Redesigning a helical minibinder against a phage terminase small subunit

The surface this binder covers is formed mainly by two helices of the phage terminase small subunit from Rhizobium leguminosarum. Leucine, valine and phenylalanine side chains make a hydrophobic strip along them, bordered by acidic residues and arginines. The binder, 79 residues long, lays its first two helices against this strip. Every structure and outcome described here comes from computation, and none has been measured in an experiment.

Target sequence: MDAHHHHLLTLACEALDQTESCRETIERDGQTFTDRFGQPKERPEVSIMHNSRLAFARLVRELDLDFDGGSDTARPPALRSNRR

Starting binder: SNISKKELMEILKSLMKQVARIMEENPDADIDDVLTRMRKFIKAVLRALETGSEKDMEEALRYASEVSKAIEKLKAKLN

The two are predicted to dock like this:
Amino acid sequence: MDAHHHHLLTLACEALDQTESCRETIERDGQTFTDRFGQPKERPEVSIMHNSRLAFARLVRELDLDFDGGSDTARPPALRSNRR
Amino acid sequence: SNISKKELMEILKSLMKQVARIMEENPDADIDDVLTRMRKFIKAVLRALETGSEKDMEEALRYASEVSKAIEKLKAKLN
């Protein structure tokens, strides 16, 4: 296995680790917190979890392109903005 | 079961593509069990590719089976 594929798989695993860590925080503490001014704010883990899931899908696309020049169905939904 | 590193990578690619497609088509689905299994599978594949041992290859295949079953279970719920 070449170093490029190993690196992509490591990043994919890290993205899934981050998704799991954020999910656990949200389950434990809720989606909001009270900031220093007393205002409810969304926890940063909500956005980080979402972005980590998108990063995983993007890394899958990179791996698929490296293996067979392949299918584009692995693209993250937010990046699938072709003319249709 | 005796498989090559190339065959293990093809299995990994196939399952990762299935997971990514489910995530794209079902952004609100509860996919946590599948992702947990996929994370373990990727780690097992990385270990097997690094060591080359048959023991690590077999462990990776067991995780592949678990991911595949979790995907089928999720797909059944989405229908």
């Amino acid at each position: 296995m070449d170093a490029h594929h190993h690196h992509l798989l490591t990043l994919a695993c890290e993205a899934l680790d981050q998704t799991e860590s954020c999910r656990e925080t949200i389950e434990r503490d809720g989606q909001t917190f009270t900031d220093r001014f007393g205002q409810p704010k969304e926890r940063p883990e909500v956005s980080i979890m979402h972005n980590s899931r998108l990063a995983f899908a993007r890394l899958v696309r990179e791996l698929d392109l490296d293996f067979d020049g392949g299918s584009d169905t692995a693209r993250p939904p937010a990046l699938r903005s072709n003319r249709r | 079961s005796n498989i090559s590193k190339k065959e293990l990578m093809e299995i990994l690619k196939s399952l990762m593509k299935q997971v990514a497609r489910i995530m794209e088509e079902n952004p609100d689905a509860d996919i946590d069990d599948v992702l947990t299994r996929m994370r373990k599978f990727i780690k097992a594949v990385l270990r097997a590719l690094e060591t080359g041992s048959e023991k690590d290859m077999e462990e990776a295949l067991r995780y592949a089976s678990e991911v595949s079953k979790a995907i089928e279970k999720l797909k059944a719920k989405l229908n």

Each step mutates the best binder so far, called the parent, and is compared with it.

The run begins with Arg39Tyr, on the binder's second helix, and predicted affinity falls. In the parent, the arginine rests against target Leu16 and forms a salt bridge with target Asp17. Tyrosine offers a hydrophobic surface but no positive charge, so losing that bridge is a plausible cause. The variant has no reliable modelled pose, however, and its own contacts cannot be read.

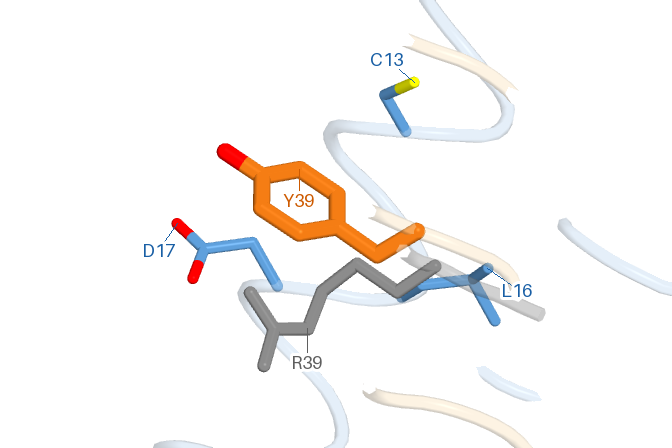
Arg39Tyr beside target Cys13, Leu16 and Asp17, with the old side chain in gray, the new one in orange and target residues in blue. Throughout, dashed lines are the polar contacts of just the one model drawn; some don't hold up in repeat predictions, and the text doesn't count them.

Met16Leu + Ala29Tyr + Ile31Asp gives a large predicted loss. Binder Met16, on the first helix, lies among target Leu9, Phe56, Val60 and Leu63, while loop residues 29 and 31 only graze target Arg53. The shorter, branched leucine may fit that hydrophobic hollow less well, or the loop may not tolerate its new residues. With no dependable placement of the variant, the question stays open.

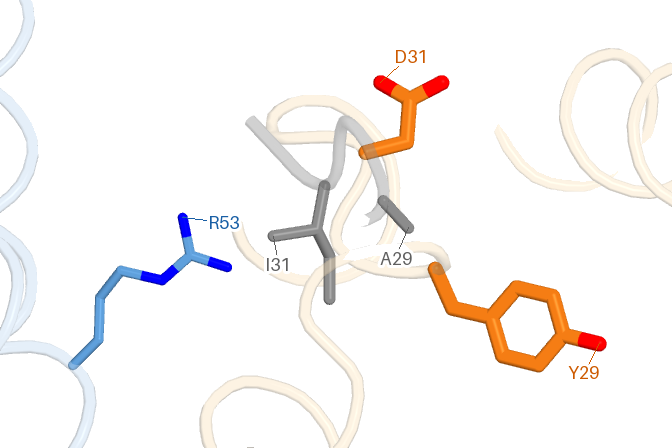
Ala29Tyr and Ile31Asp near target Arg53, with the variant superimposed on the parent's pose.

The calculation strongly disfavors Lys17His + Glu24Phe + Ile31Tyr. Of the original residues, only binder Lys17 is well engaged, making a salt bridge with target Asp64; Glu24 has no persistent partner and Ile31 just brushes target Arg53. Histidine is shorter and mostly neutral, so it would probably give up the bridge, but the complex is too uncertain to single it out.

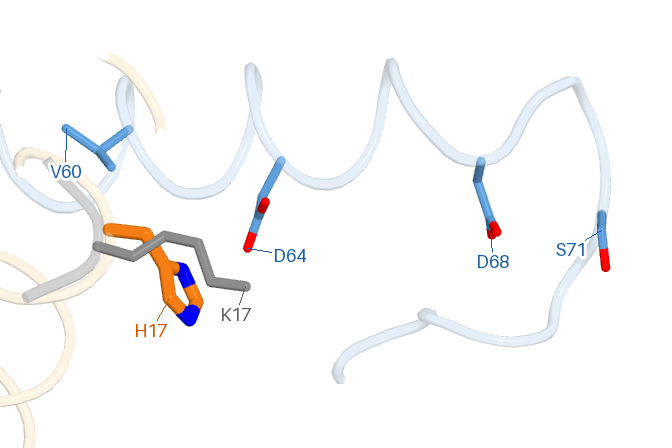
Lys17His with target Val60, Asp64, Asp68 and Ser71.

With Leu12Pro + Glu24His + Leu35Tyr, predicted affinity drops sharply. The binder's Leu12 and Leu35 normally touch target Leu9 and Leu16, respectively. Proline within the first helix removes a backbone hydrogen bond donor and could distort it, while tyrosine needs more room than leucine. Both are inferences from chemistry, since this variant finds no convincing pose.

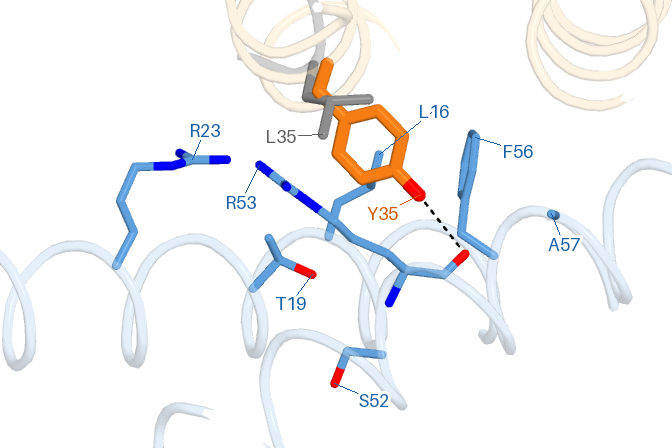
Leu35Tyr among target Leu16, Thr19, Arg23, Ser52, Arg53, Phe56 and Ala57.

Next comes Lys17Arg + Leu35Asp + Thr36Arg, with a large predicted loss. Arginine at binder position 17 keeps the charge that pairs with target Asp64, and binder Thr36 has only a glancing contact with target Glu20. The harshest chemical change is at position 35, where a carboxylate replaces a leucine lying against target Leu16. That makes it a suspect, although the variant cannot be placed well enough to check.

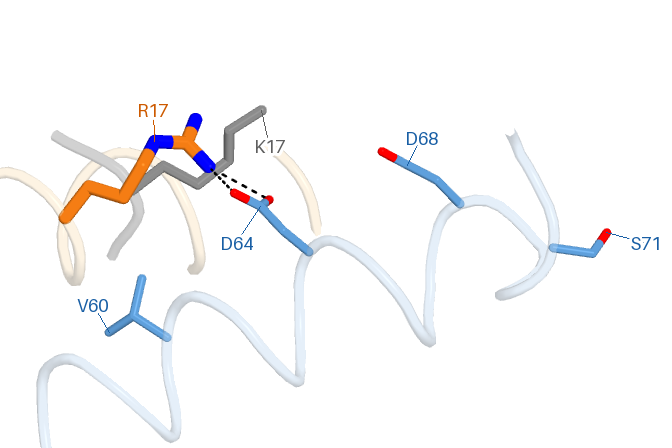
Lys17Arg alongside target Val60, Asp64, Asp68 and Ser71.

Met38Lys + Lys43Glu + Leu46Met, all on the second helix, is heavily disfavored by the calculation. Binder Met38 contacts target Leu16 and Phe56, Lys43 touches target Cys13 and pairs with target Asp17, and Leu46 meets target His6 and Leu9. The mutations would put a charge into the hydrophobic strip and turn an attraction into a repulsion. Either could account for the result, and no trustworthy pose is available to separate them.

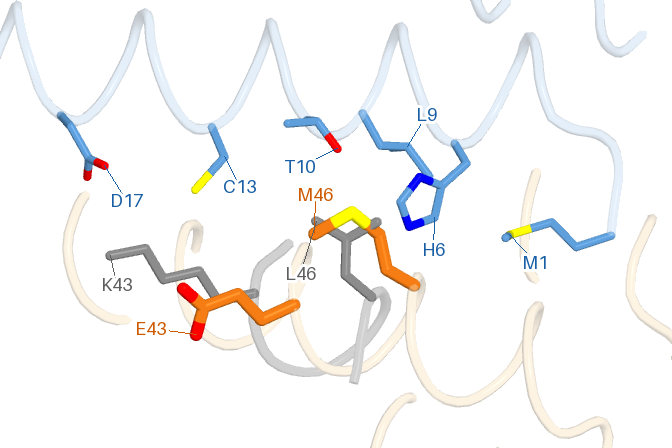
Leu46Met and Lys43Glu with target Met1, His6, Leu9, Thr10, Cys13 and Asp17.

For Met16Ser + Met38Trp + Lys43Gly, predicted affinity falls steeply. Both of these binder methionines reach target Phe56 in the parent; one becomes small and polar, the other bulky and rigid. Glycine also removes the lysine's bridge to target Asp17 and tends to loosen a helix. The binding arrangement is unresolved, so a cavity, crowding and lost charge all remain possible explanations.

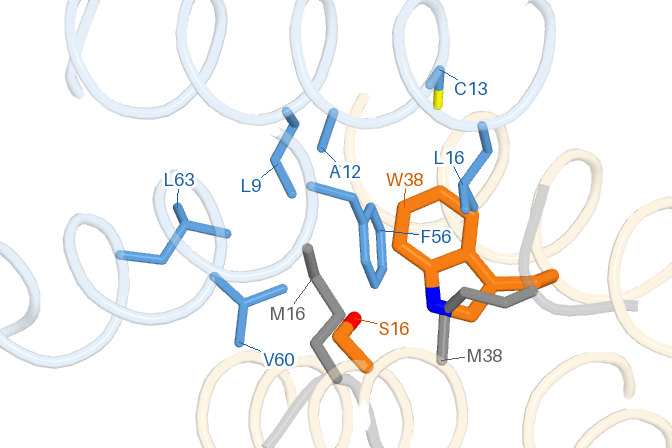
Met16Ser and Met38Trp facing target Leu9, Ala12, Cys13, Leu16, Phe56, Val60 and Leu63.

Lys17Asp + Met23Ser + Leu35Gln produces a predicted loss. The new binder Asp17 sits close to target Asp64, putting like charges where there was a salt bridge. Binder Ser23 trades methionine's packing against target Arg53 and Phe56 for a hydrogen bond to Arg53. Gln35 keeps the contact with target Leu16 and adds Arg53, which also hydrogen bonds to the backbone of binder Ala29. These additions apparently fail to offset the repulsion and lost packing.

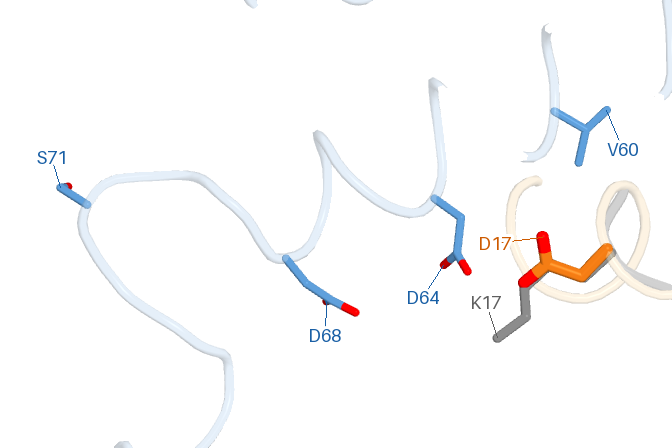
Lys17Asp next to target Val60, Asp64, Asp68 and Ser71.

Lys13Leu, on the first helix, raises predicted affinity and becomes the parent. The lysine lay against target Phe67 and formed a salt bridge with target Asp68. Leucine gives up the bridge, retains Phe67 and reaches target Leu63 and Asp64, while binder Glu10 also comes to rest on Phe67. As the only mutation, it earns the credit. The likely reason is that covering this hydrophobic end of the strip is worth more than a charge pair at its edge.

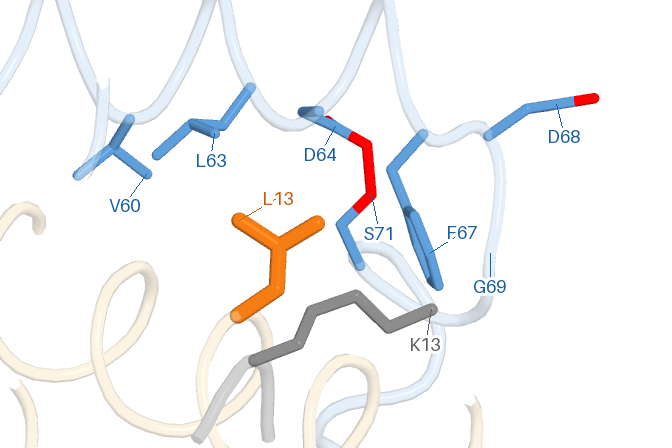
Lys13Leu with target Val60, Leu63, Asp64, Phe67, Asp68, Gly69 and Ser71.

Ala29Gln leaves predicted affinity about where it was, and the parent is kept. In this parent, the backbone of binder Ala29 hydrogen bonds to target Arg23, whereas the glutamine has no lasting contact. That loop interaction seems to contribute little.

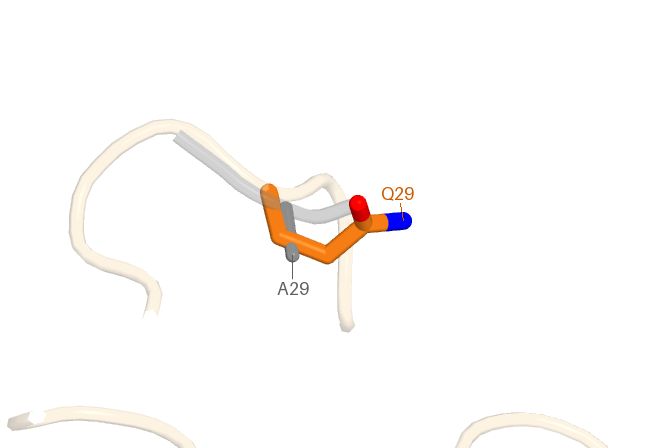
Ala29Gln, with no target residue near enough to be drawn.

Glu10Met + Ser14Asn + Glu25Asp makes no appreciable difference to the calculation and is not retained. Methionine at binder position 10 leans on target Phe67 just as glutamate did, so a more hydrophobic residue brings no evident benefit in this combination. Positions 14 and 25, also on the first helix, stay unengaged.

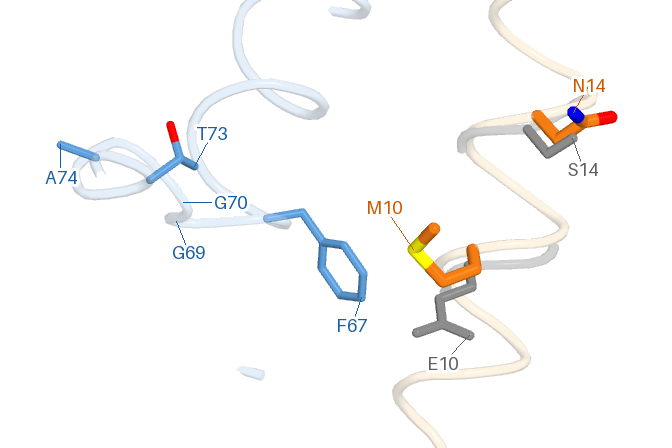
Glu10Met and Ser14Asn near target Phe67, Gly69, Gly70, Thr73 and Ala74.

Under Glu24Phe + Leu49Ala + Glu50Gly, predicted affinity holds roughly level, so the parent stands. Binder Glu24 has a salt bridge to target Arg61 in this parent, and phenylalanine loses it without finding another partner. Ala49 still touches target Met1, while Gly50 gives up a faint contact with target His6. These outlying interactions look dispensable, unless their effects cancel.

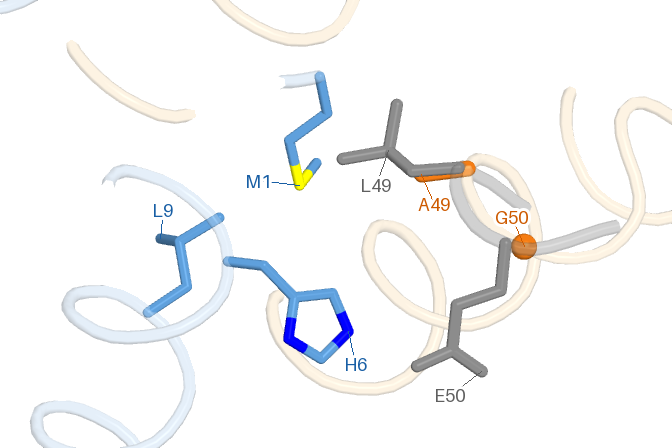
Leu49Ala and Glu50Gly beside target Met1, His6 and Leu9.

Ser68Ala is neutral in the calculation and is set aside. The position lies on the binder's third helix, and neither side chain makes a regular contact with the target.

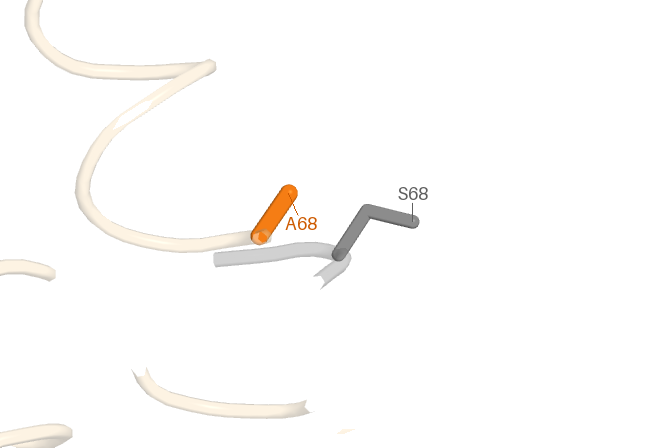
Ser68Ala, with no target residue within drawing range.

Ala20Val + Ile42Leu + Glu50Asp brings a predicted gain, and all three pass into the new parent. Binder Val20 keeps alanine's contacts with target Phe56 and Ala57 and adds Val60. Leu42 holds target Leu9 and Cys13 and extends to Ala12, and Asp50 turns a marginal contact with target His6 into a hydrogen bond. Nearby, binder Leu35 picks up target Arg53, while binder Met16, Lys17 and Val19 lose touch with target Leu9, Val60 and Phe56, respectively. The pattern suggests a closer fit through modest changes of shape, but no single mutation can be credited.

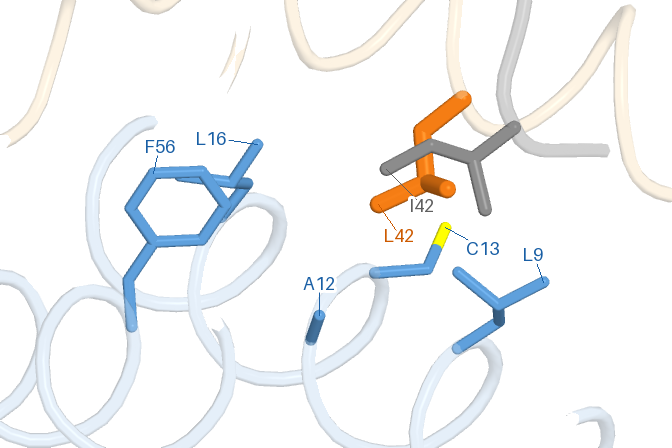
Ile42Leu against target Leu9, Ala12, Cys13, Leu16 and Phe56.

The calculation favors Ile31Val + Thr36Asn + Glu58Asp, which is carried forward. Binder Val31 skims target Arg53 as isoleucine did. Asn36 lies against target Glu20, where threonine made a hydrogen bond in the parent, and position 58, on the third helix, remains out of contact. These contacts do not explain the predicted gain.

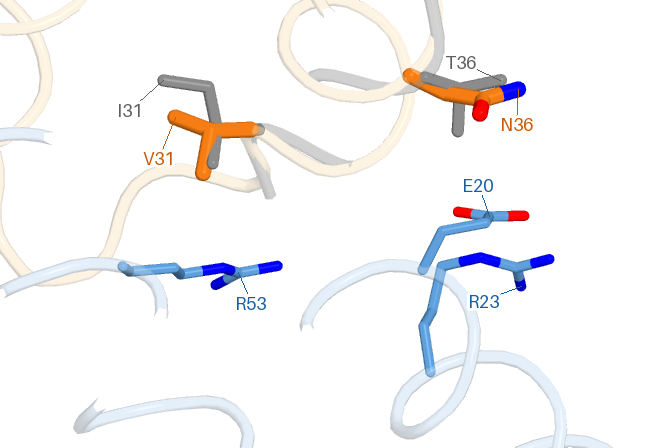
Thr36Asn and Ile31Val near target Glu20, Arg23 and Arg53.

Leu35Met + Met38Phe + Leu42Asp incurs a large predicted loss, leaving the parent in place. Binder Met35 contacts target Phe56 instead of Arg53, and Phe38 preserves the contacts with target Leu16 and Phe56. Asp42 stays against target Leu9 and Cys13 and hydrogen bonds to the Cys13 backbone, but loses Ala12. Binder Met16 gains target Leu63, while Asn36 leaves target Glu20. Burying a carboxylate in the hydrophobic strip is the likeliest cost, though the other mutations may share the blame.

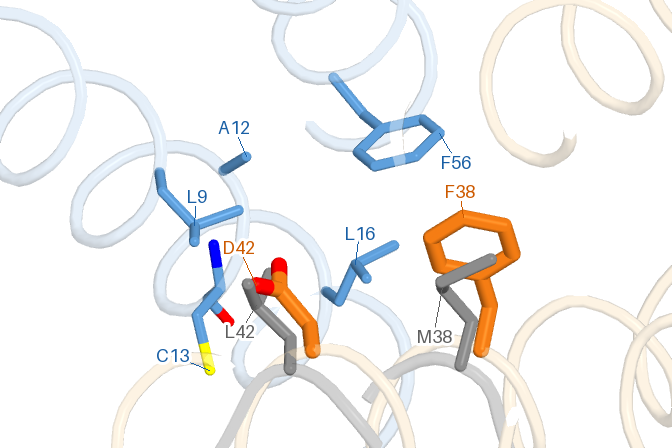
Leu42Asp and Met38Phe with target Leu9, Ala12, Cys13, Leu16 and Phe56.

The best design overall therefore carries Lys13Leu + Ala20Val + Ile31Val + Thr36Asn + Ile42Leu + Glu50Asp + Glu58Asp. Its predicted affinity is far above that of the starting binder, and its interface is modelled with confidence.

Final binder: SNISKKELMEILLSLMKQVVRIMEENPDADVDDVLNRMRKFLKAVLRALDTGSEKDMDEALRYASEVSKAIEKLKAKLN

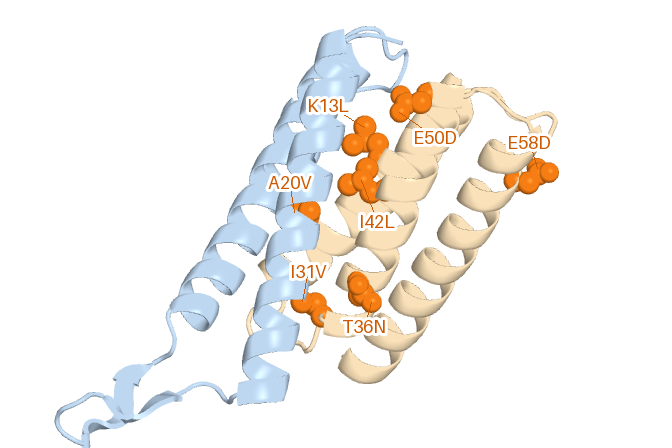
The whole final complex, with the target in pale blue, the binder in pale orange and side chains that differ from the start as orange spheres.

Against this target, the predictions favor medium-sized hydrophobic side chains along the strip. On the binder's first helix, Leu13 covers target Leu63 and Phe67, Met16 and Val20 meet target Phe56 and Val60, and Met9 and Leu12 lie against target Leu9. On the second, Met38 sits on target Leu16 and Phe56, Leu35 lies against target Arg53, and Leu42 and Leu46 cover target Leu9 and Cys13. Of these choices, only Leu13 is supported by a single mutation.

At the borders, the calculation favors keeping binder Arg39 and Lys43 opposite target Asp17, and binder Lys17 opposite target Asp64, with the most direct evidence for Arg39. Binder Asp32 pairs with target Arg53 and Asp50 hydrogen bonds to target His6, although neither is tested alone. Positions 10, 14, 24, 25, 29, 49 and 68 look more tolerant. The disfavored variants suggest avoiding charges in the hydrophobic strip, acidic residues facing the target's aspartates, proline in the first helix, and drastic changes of size at binder positions 16 and 38.